Side-chain replacements in a nanobody directed at a four helix bundle protein

A tryptophan in the C-terminal loop of a four helix bundle protein from Niastella vici marked the site examined here, which also took in the N-terminal segment and neighboring helices and loops. Every structure was computed, and each effect came from comparing predicted interfaces rather than from measurement.

Target sequence: MSINTFLDLEVYQLAHKFAMKIFEITHRFPPEEKYSLTDQIRRSSRSIAVNTAEGWGKRLYVGNFKRHLVDGMGSLEESKSWLLFAKDCNYIAIDIYNQLFAEAEVLGSKLRRLYDNWKDFNT

Starting nanobody (VHH) binder: EVQLVESGGGLVQAGESLRLSCAASGSTSGIQQMGWYRQPPGKQREGVAAINVDGIILYAESVKGRFAISKANAKNTVYLQMNSLRPEDTAVYYCKVYRRDNPYWGQGTQVTVSS

Folding the sequences together gives this model.
Amino acid sequence: MSINTFLDLEVYQLAHKFAMKIFEITHRFPPEEKYSLTDQIRRSSRSIAVNTAEGWGKRLYVGNFKRHLVDGMGSLEESKSWLLFAKDCNYIAIDIYNQLFAEAEVLGSKLRRLYDNWKDFNT
Amino acid sequence: EVQLVESGGGLVQAGESLRLSCAASGSTSGIQQMGWYRQPPGKQREGVAAINVDGIILYAESVKGRFAISKANAKNTVYLQMNSLRPEDTAVYYCKVYRRDNPYWGQGTQVTVSS
């Protein structure tokens, strides 16, 4: 398979899918969370995909690409923390939490692999 | 230890094509990226094209649209198809492989493009 745009990246596709699942489950969160947990988890989950796309645009420069991948990994861990709060506040069922957490773990391992295997080109 | 065997260089006229190949052998598990660099006469070595283990490809702007990198996964071999060659593409072309964060270089193959 040819990888020509960030849309072809598996990590982008998984990150986008994860963010869309977060978008869907947060529709039913209480209104008092609208500018709190709901806002924060939507922002952090979307940031994973956005950082991958930004890094892709800078991919010739290994330091720049890897910095965005690290930012994406950070946003993933933040999203996992917000998921834990959502579970503990009873906003999502335990089975939904477990499914999303497992998806986040897979995404994290693939982000790490991309980071570890990305090497210098211009030096 | 990785050993790199390059082939395909030579003398050609402007506008013609060449295909370089580089086969990696020995301890080839853990290859992260394979690519081509070149050193023009009197200039610093520069990146030309690279492909990583996930199939992500990089090109220098000067060769984009003219050169194509590919790999044969089963053979740990990387190819550089060089089309529409110009005199400024004259250089020694080096294969480079990253394995487990260590770089390995081929001995280089001369490509000379005459006007």

Residues were numbered sequentially along each chain, not by an antibody scheme. Each round modified the working design, meaning the best one so far.

Round 1 changed isoleucine 56 to methionine and isoleucine 57 to threonine in the binder's CDR2. Ile56 had rested against target Ile3, Leu9, Trp56 and Trp118, while Ile57 only grazed target Arg59. The edited binder was predicted to bind much more strongly and became the working design. Met56 exchanged target Ile3 for Arg59 and Phe65. Thr57 met target Ser2, paired backbones with Ile3, and formed further hydrogen bonds to the Ile3 backbone, Asn4 and Arg59. A small hydroxyl side chain probably suited this exposed backbone, and flexible methionine the aromatic patch, although their contributions were not separated.

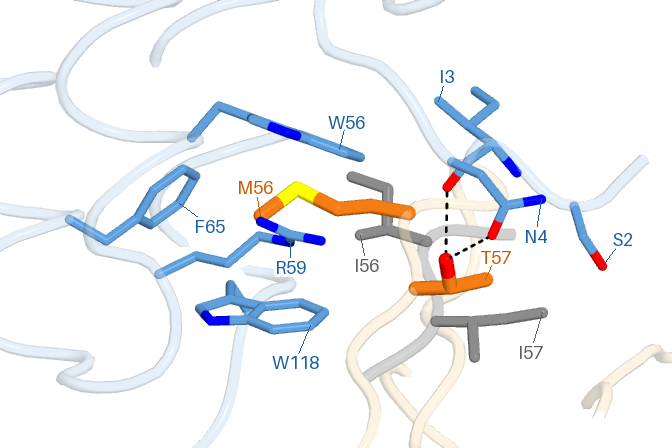
Isoleucine 56 to methionine and isoleucine 57 to threonine near target Ile3, Asn4 and Trp118, with old side chains gray, new ones orange and target residues blue. The close-ups each come from a single predicted structure, whose polar contacts are dashed; the text follows the consensus of the predictions, so the two can differ.

Round 2 changed glycine 55 to asparagine in CDR2, where the backbone had hydrogen-bonded to that of target Ile3. Predicted binding was much worse than that of the working design. Asn55 kept that bond and reached target Met1, but binder Gln33, Ile51 and Met56 lost contact with target Trp118, Ser2 and Arg59, respectively. In this setting, the added side chain may have shifted the binder.

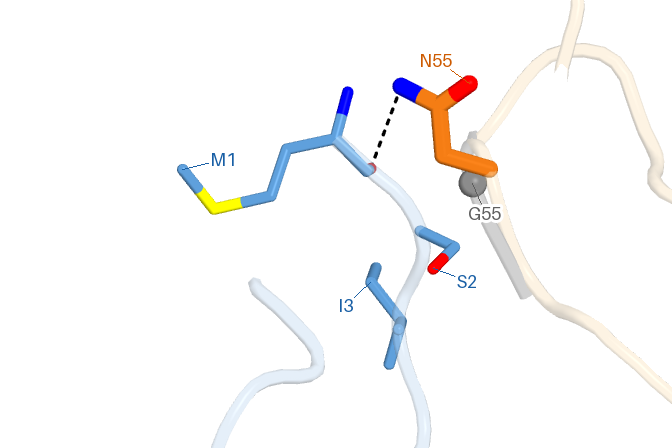
Glycine 55 to asparagine, beside target Met1, Ser2 and Ile3.

Round 3 changed aspartate 101 to valine in CDR3, at a salt bridge with target Lys119. According to the model, this likely diminished binding greatly. No reliable pose emerged, plausibly because valine offered the lysine no countercharge.

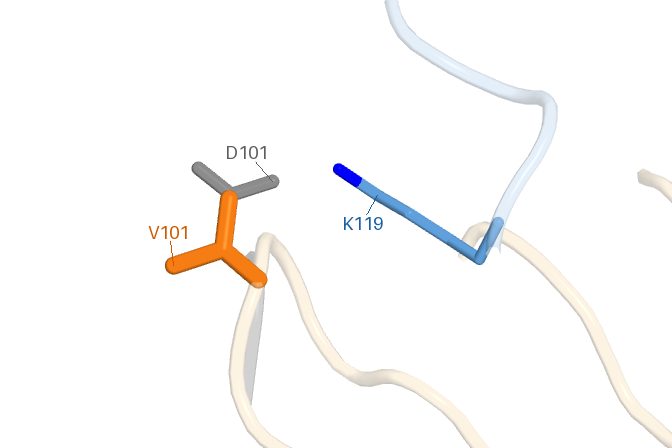
Aspartate 101 to valine, overlaid on the earlier pose near target Lys119.

Round 4 changed isoleucine 51 to glutamine, asparagine 52 to glutamine and leucine 58 to valine, all in CDR2. Ile51 had touched target Ser2, Asn52 target Asn117 and Trp118, and Leu58 target Arg59, Leu60, Trp118 and Phe121. The variant was expected to bind far less strongly. Gln51 only skimmed the target's N terminus, Gln52 moved its hydrogen bond to the backbone of target Lys119, and Val58 fell short of target Leu60. Lost nonpolar packing may have outweighed the contacts gained elsewhere.

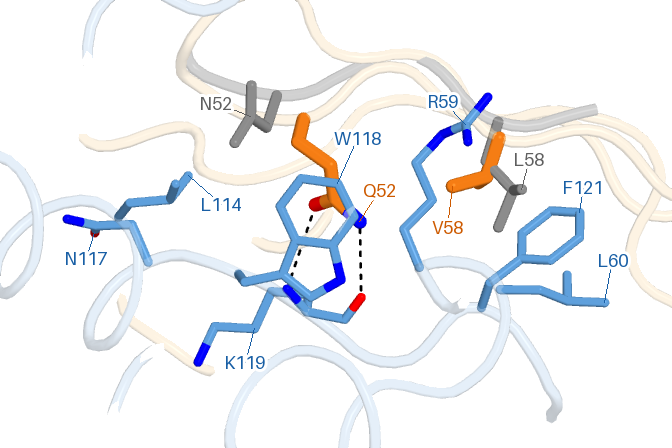
Leucine 58 to valine and asparagine 52 to glutamine, near target Leu60, Trp118 and Phe121.

Round 5 changed serine 29 to phenylalanine at a CDR1 position without persistent target contact. Modelled binding was better than that of the working design, and the replacement was carried forward. Phe29 made no lasting contact either, so the contacts did not explain the gain.

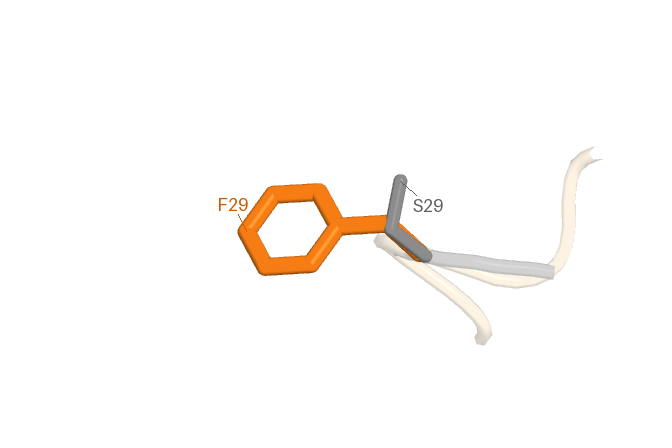
Serine 29 to phenylalanine, with no target residue near enough to draw.

Round 6 changed isoleucine 51 to threonine and threonine 57 to leucine. Both had touched target Ser2, and Thr57 had hydrogen-bonded to target Ile3, Asn4 and Arg59. The model indicated that the pair likely weakened binding sharply. Thr51 lost touch with the target, Leu57 retained only the Ser2 contact, and binder Ile69 lost its backbone bond to that serine. The hold on the N-terminal segment had probably loosened.

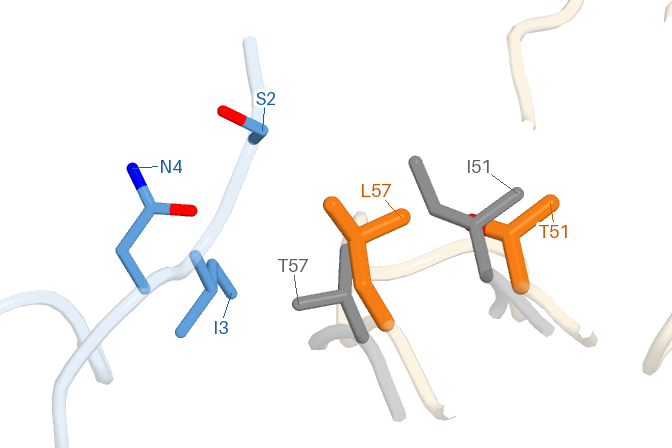
Threonine 57 to leucine and isoleucine 51 to threonine, beside target Ser2, Ile3 and Asn4.

Round 7 changed methionine 56 to phenylalanine. The methionine had lain among target Leu9, Trp56, Arg59, Phe65 and Trp118. This binder was predicted to bind much less strongly and could not be placed with confidence. A rigid ring may not have fitted where methionine could bend.

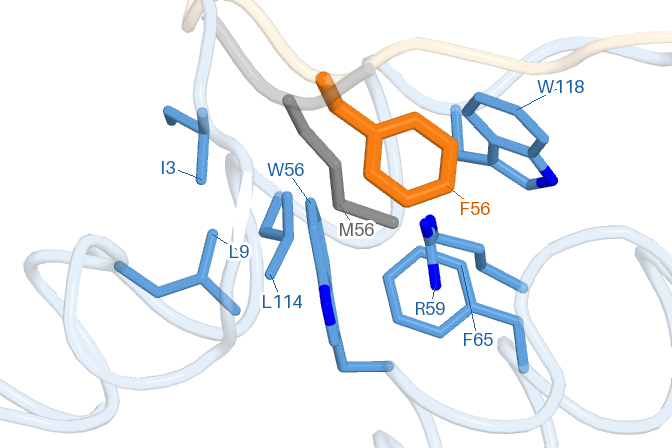
Methionine 56 to phenylalanine, among target Leu9, Trp56, Phe65 and Trp118.

Round 8 changed aspartate 54 to glutamate and glycine 55 to asparagine in CDR2, and tyrosine 98 to lysine in CDR3. Asp54 had formed a salt bridge with target Arg113, Gly55 had paired with target Ile3, and Tyr98 had leaned on target Lys119. Computed binding surpassed that of the working design, and all three were kept. Glu54 lost the salt bridge, while Asn55 added packing against target Met1 and Ile3. Lys98 lay along target Lys119 despite their like charges and hydrogen-bonded to the backbone of target Thr123. Binder Met56, Leu58 and Tyr59 also gained contacts. Engaging both target termini may have helped, but no replacement could be credited individually, and Asn55 alone had been unfavorable.

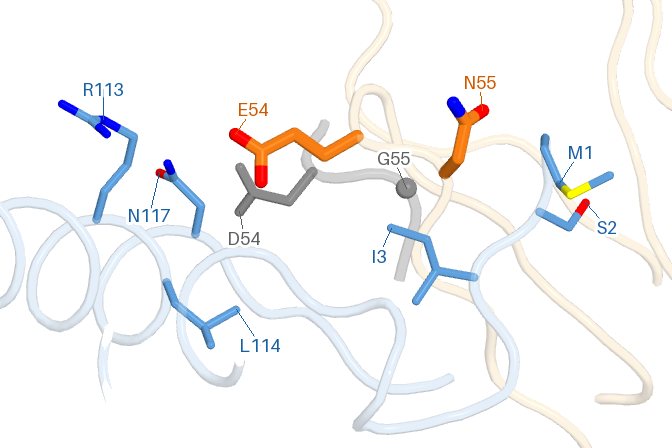
Glycine 55 to asparagine and aspartate 54 to glutamate, near target Met1, Ile3 and Arg113.

Round 9 changed leucine 58 to valine alone. Leu58 had spanned target Arg59, Leu60, Trp118, Asp120 and Phe121. By the model's account, this likely reduced binding greatly, and no dependable pose was found. Valine, shorter and branched near the backbone, probably could not bridge these two target loops as well.

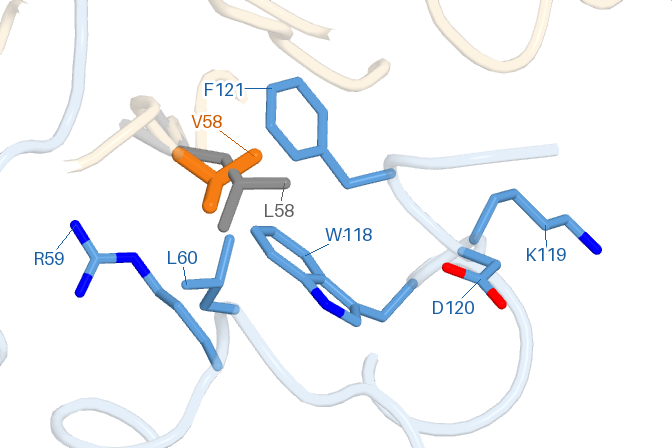
Leucine 58 to valine, among target Arg59, Leu60, Trp118 and Phe121.

Round 10 changed glutamate 54 to proline and asparagine 55 to valine. Glu54 had brushed target Ile3 and Arg113, and Asn55 had contacted target Met1 and Ile3. The variant was expected to bind far less strongly. Pro54 stayed clear of the target, and although Val55 gained target Ser2, binder Ile51 and Thr57 lost it. These conformationally restricted residues may have distorted the CDR2 turn.

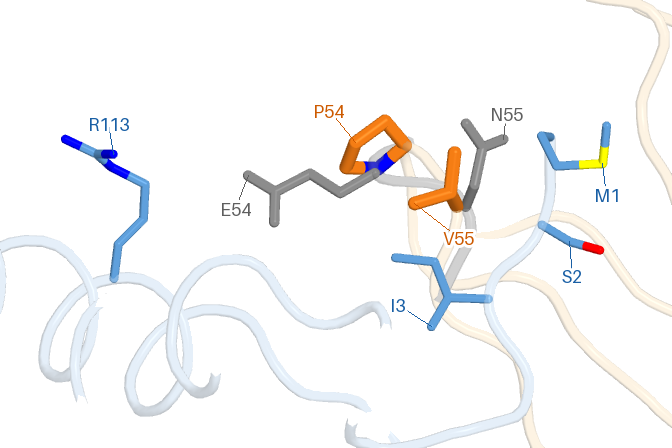
Asparagine 55 to valine and glutamate 54 to proline, near target Met1, Ser2, Ile3 and Arg113.

Round 11 changed threonine 57 to isoleucine, restoring the starting residue. Thr57 had touched target Ser2 and hydrogen-bonded to target Ile3, Asn4 and Arg59. Predicted binding fell far below that of the working design. Ile57 kept the bonds made by its own backbone but lost the side-chain bonds to target Ile3 and Asn4, and binder Ile51, Tyr59 and Ile69 lost contacts too. This pointed to the threonine hydroxyl as an anchor for the target's N-terminal segment.

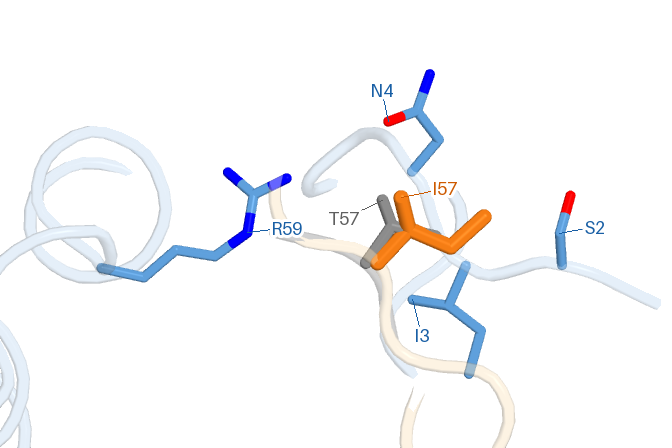
Threonine 57 to isoleucine, beside target Ser2, Ile3, Asn4 and Arg59.

Round 12 changed asparagine 55 to aspartate, at the contact with target Met1 and Ile3. The model suggested essentially no effect on binding, and Asn55 was retained. Asp55 made the same contacts, so shape probably mattered more than charge here.

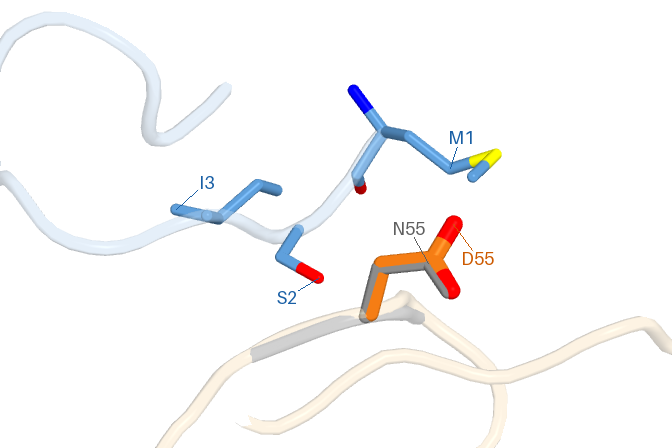
Asparagine 55 to aspartate, beside target Met1, Ser2 and Ile3.

Round 13 changed asparagine 55 to aspartate, threonine 57 to leucine and tyrosine 59 to histidine. Asn55 and Thr57 had lined the target's N-terminal segment, and Tyr59, also in CDR2, had hydrogen-bonded to target Asn4. This binder was predicted to bind less strongly. Asp55 kept only its backbone bond, Leu57 lacked the hydroxyl's bonds, and His59 merely grazed target Leu60 and Phe121. The missing hydroxyl was a plausible cause, though not isolated here.

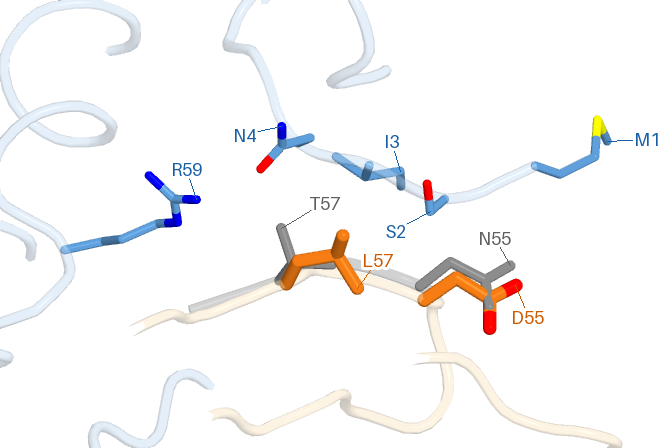
Threonine 57 to leucine and asparagine 55 to aspartate, near target Met1, Ile3 and Asn4.

Round 14 changed asparagine 55 to glutamine, leucine 58 to arginine and tyrosine 59 to valine. Asn55 had touched target Met1 and Ile3, Leu58 the patch around target Arg59 and Trp118, and Tyr59 target Asn4. Modelled binding was much poorer than that of the working design, with no trustworthy pose. Arginine may have been ill suited to a largely nonpolar patch bordered by a positive charge, although the other replacements could have contributed.

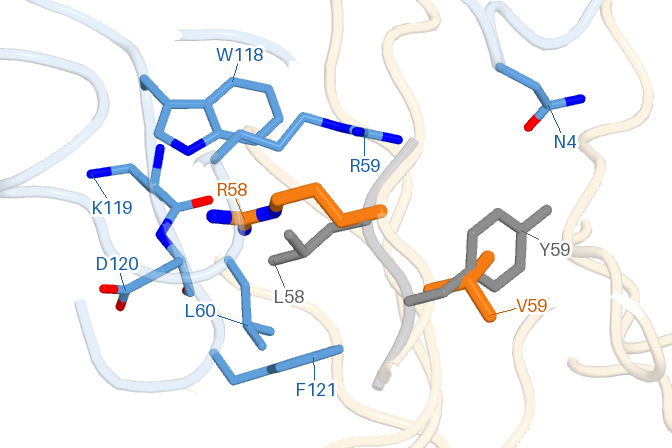
Leucine 58 to arginine and tyrosine 59 to valine, overlaid on the earlier pose near target Asn4, Arg59 and Phe121.

Round 15 changed tyrosine 59 to phenylalanine, at the hydrogen bond to target Asn4. According to the model, binding likely stayed about the same, and Tyr59 remained. Phe59 made only glancing contacts, suggesting that this hydrogen bond contributed little.

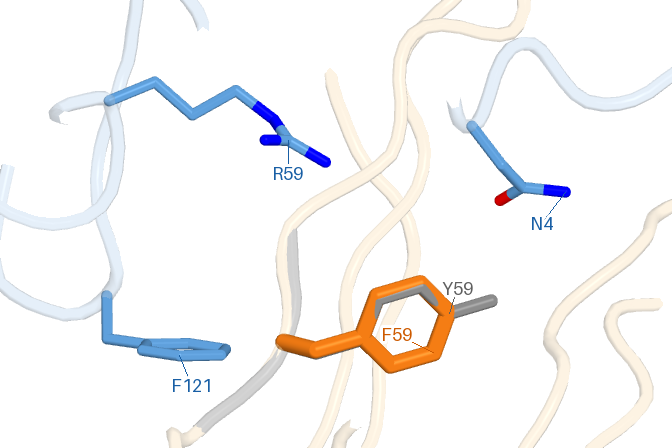
Tyrosine 59 to phenylalanine, near target Asn4, Arg59 and Phe121.

Round 16 changed glutamine 32 to glutamate in CDR1 and methionine 56 to isoleucine. Gln32 had rested on target Lys119, and Met56 on target Leu9, Trp56, Leu114 and Trp118. The variant was expected to bind much less strongly. Glu32 scarcely reached target Lys119 despite its opposite charge, Ile56 missed target Leu114, and binder Gln33 lost its hydrogen bond to the target backbone. Either replacement could have been responsible.

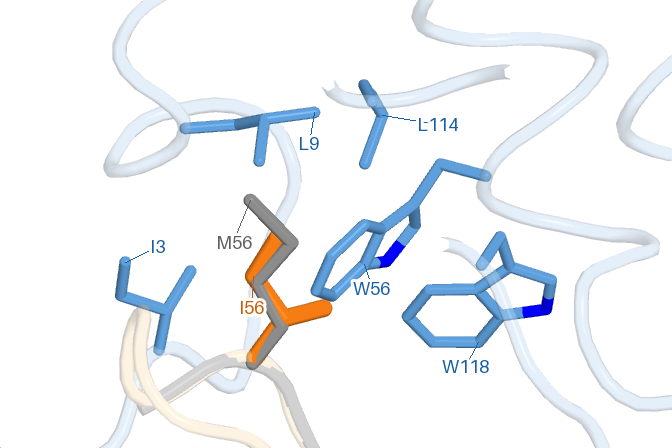
Methionine 56 to isoleucine, among target Leu9, Trp56, Leu114 and Trp118.

Round 17 changed methionine 56 to proline, threonine 57 to isoleucine and tyrosine 59 to glutamate. Met56 had occupied the target's leucine and tryptophan patch, while Thr57 and Tyr59 had both bonded to target Asn4. Computed binding was worse than that of the working design. Pro56 lost target Leu9 and Leu114, Ile57 lacked the hydroxyl's bonds, and Glu59 hardly engaged the target. New hydrogen bonds from binder Gln33, Asn52 and Asn55 may explain why the decline was milder than with Ile57 alone.

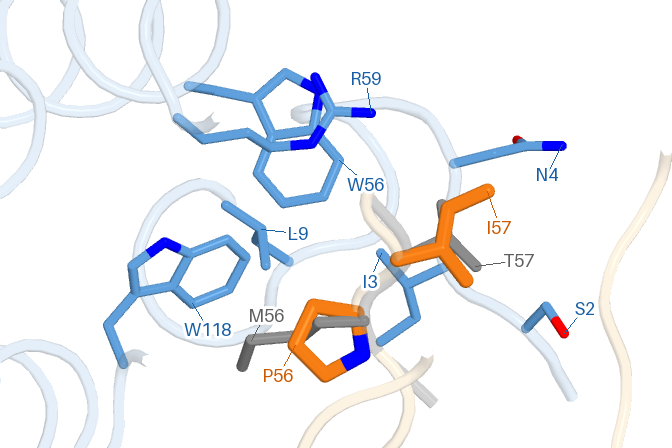
Threonine 57 to isoleucine and methionine 56 to proline, near target Ile3, Asn4, Trp56 and Trp118.

Round 18 changed glutamine 33 to asparagine in CDR1. Gln33 had hydrogen-bonded to the backbone of target Lys119. The model indicated that binding likely dropped steeply, and it left the pose unresolved. Being a methylene shorter, asparagine probably could not bring its amide within reach.

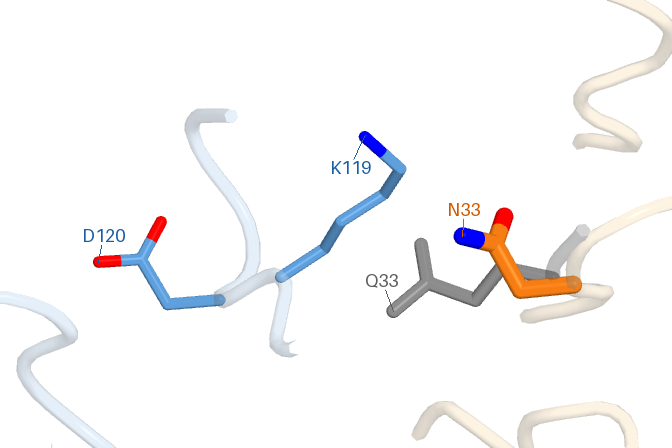
Glutamine 33 to asparagine, overlaid on the earlier pose near target Lys119 and Asp120.

Round 19 changed threonine 57 to phenylalanine. Thr57 had engaged target Ser2, Ile3, Asn4 and Arg59. The edited binder was predicted to bind far less strongly, and no convincing complex was obtained. The ring lacked the hydroxyl and probably also crowded the target's N-terminal segment.

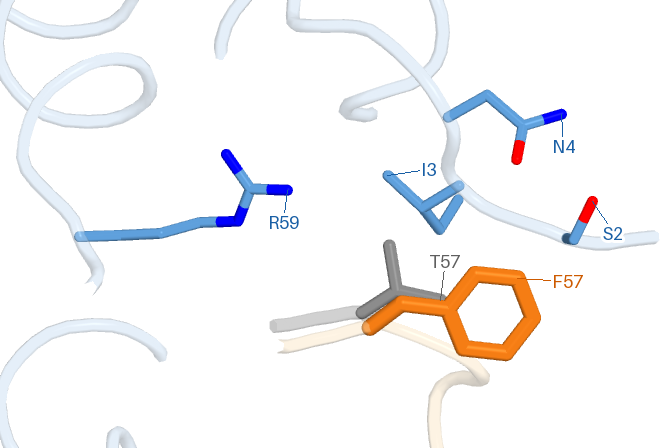
Threonine 57 to phenylalanine, beside target Ser2, Ile3, Asn4 and Arg59.

The best design overall was that of round 8, which differed from the start by Phe29, Glu54, Asn55, Met56, Thr57 and Lys98. Its interface was modelled with confidence, and its predicted binding was far better than that of the starting nanobody.

Final sequence: EVQLVESGGGLVQAGESLRLSCAASGSTFGIQQMGWYRQPPGKQREGVAAINVENMTLYAESVKGRFAISKANAKNTVYLQMNSLRPEDTAVYYCKVKRRDNPYWGQGTQVTVSS

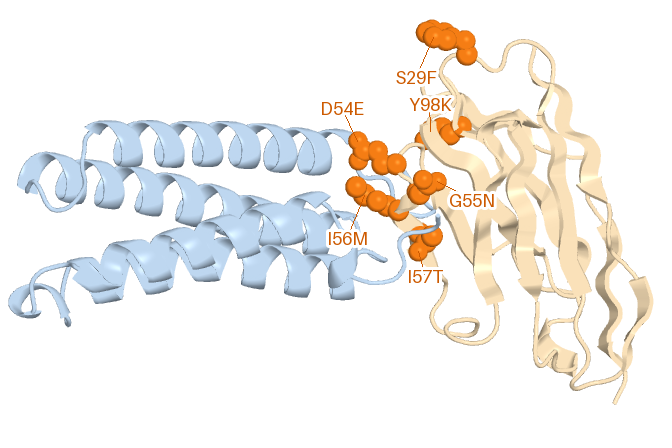
The whole final complex, with the target pale blue, the binder pale orange and side chains that differ from the start as orange spheres.

The predictions favored a binder whose interface centered on CDR2 positions 56 to 58. Position 56 was best served by flexible, nonpolar methionine against target Leu9, Trp56, Leu114 and Trp118. Position 57 called for threonine, with a hydroxyl for target Asn4 and the Ile3 backbone, and position 58 for leucine, long enough to span target Leu60 and Phe121. At target Lys119, the predictions favored a full-length glutamine at binder position 33 and an acidic partner at 101, while binder Tyr37 and Ala50, which contacted target Phe121, were never varied. There was latitude for asparagine or aspartate at binder position 55, alongside Glu54 and Lys98, and for tyrosine or phenylalanine at 59. Phenylalanine was preferred to serine at 29 for no evident reason. The predictions disfavored nonpolar residues at 57, an aromatic ring at 56, shortening at 33 or 58, and valine in place of the charge at 101, as well as combinations that placed proline at 54 or 56 or arginine at 58.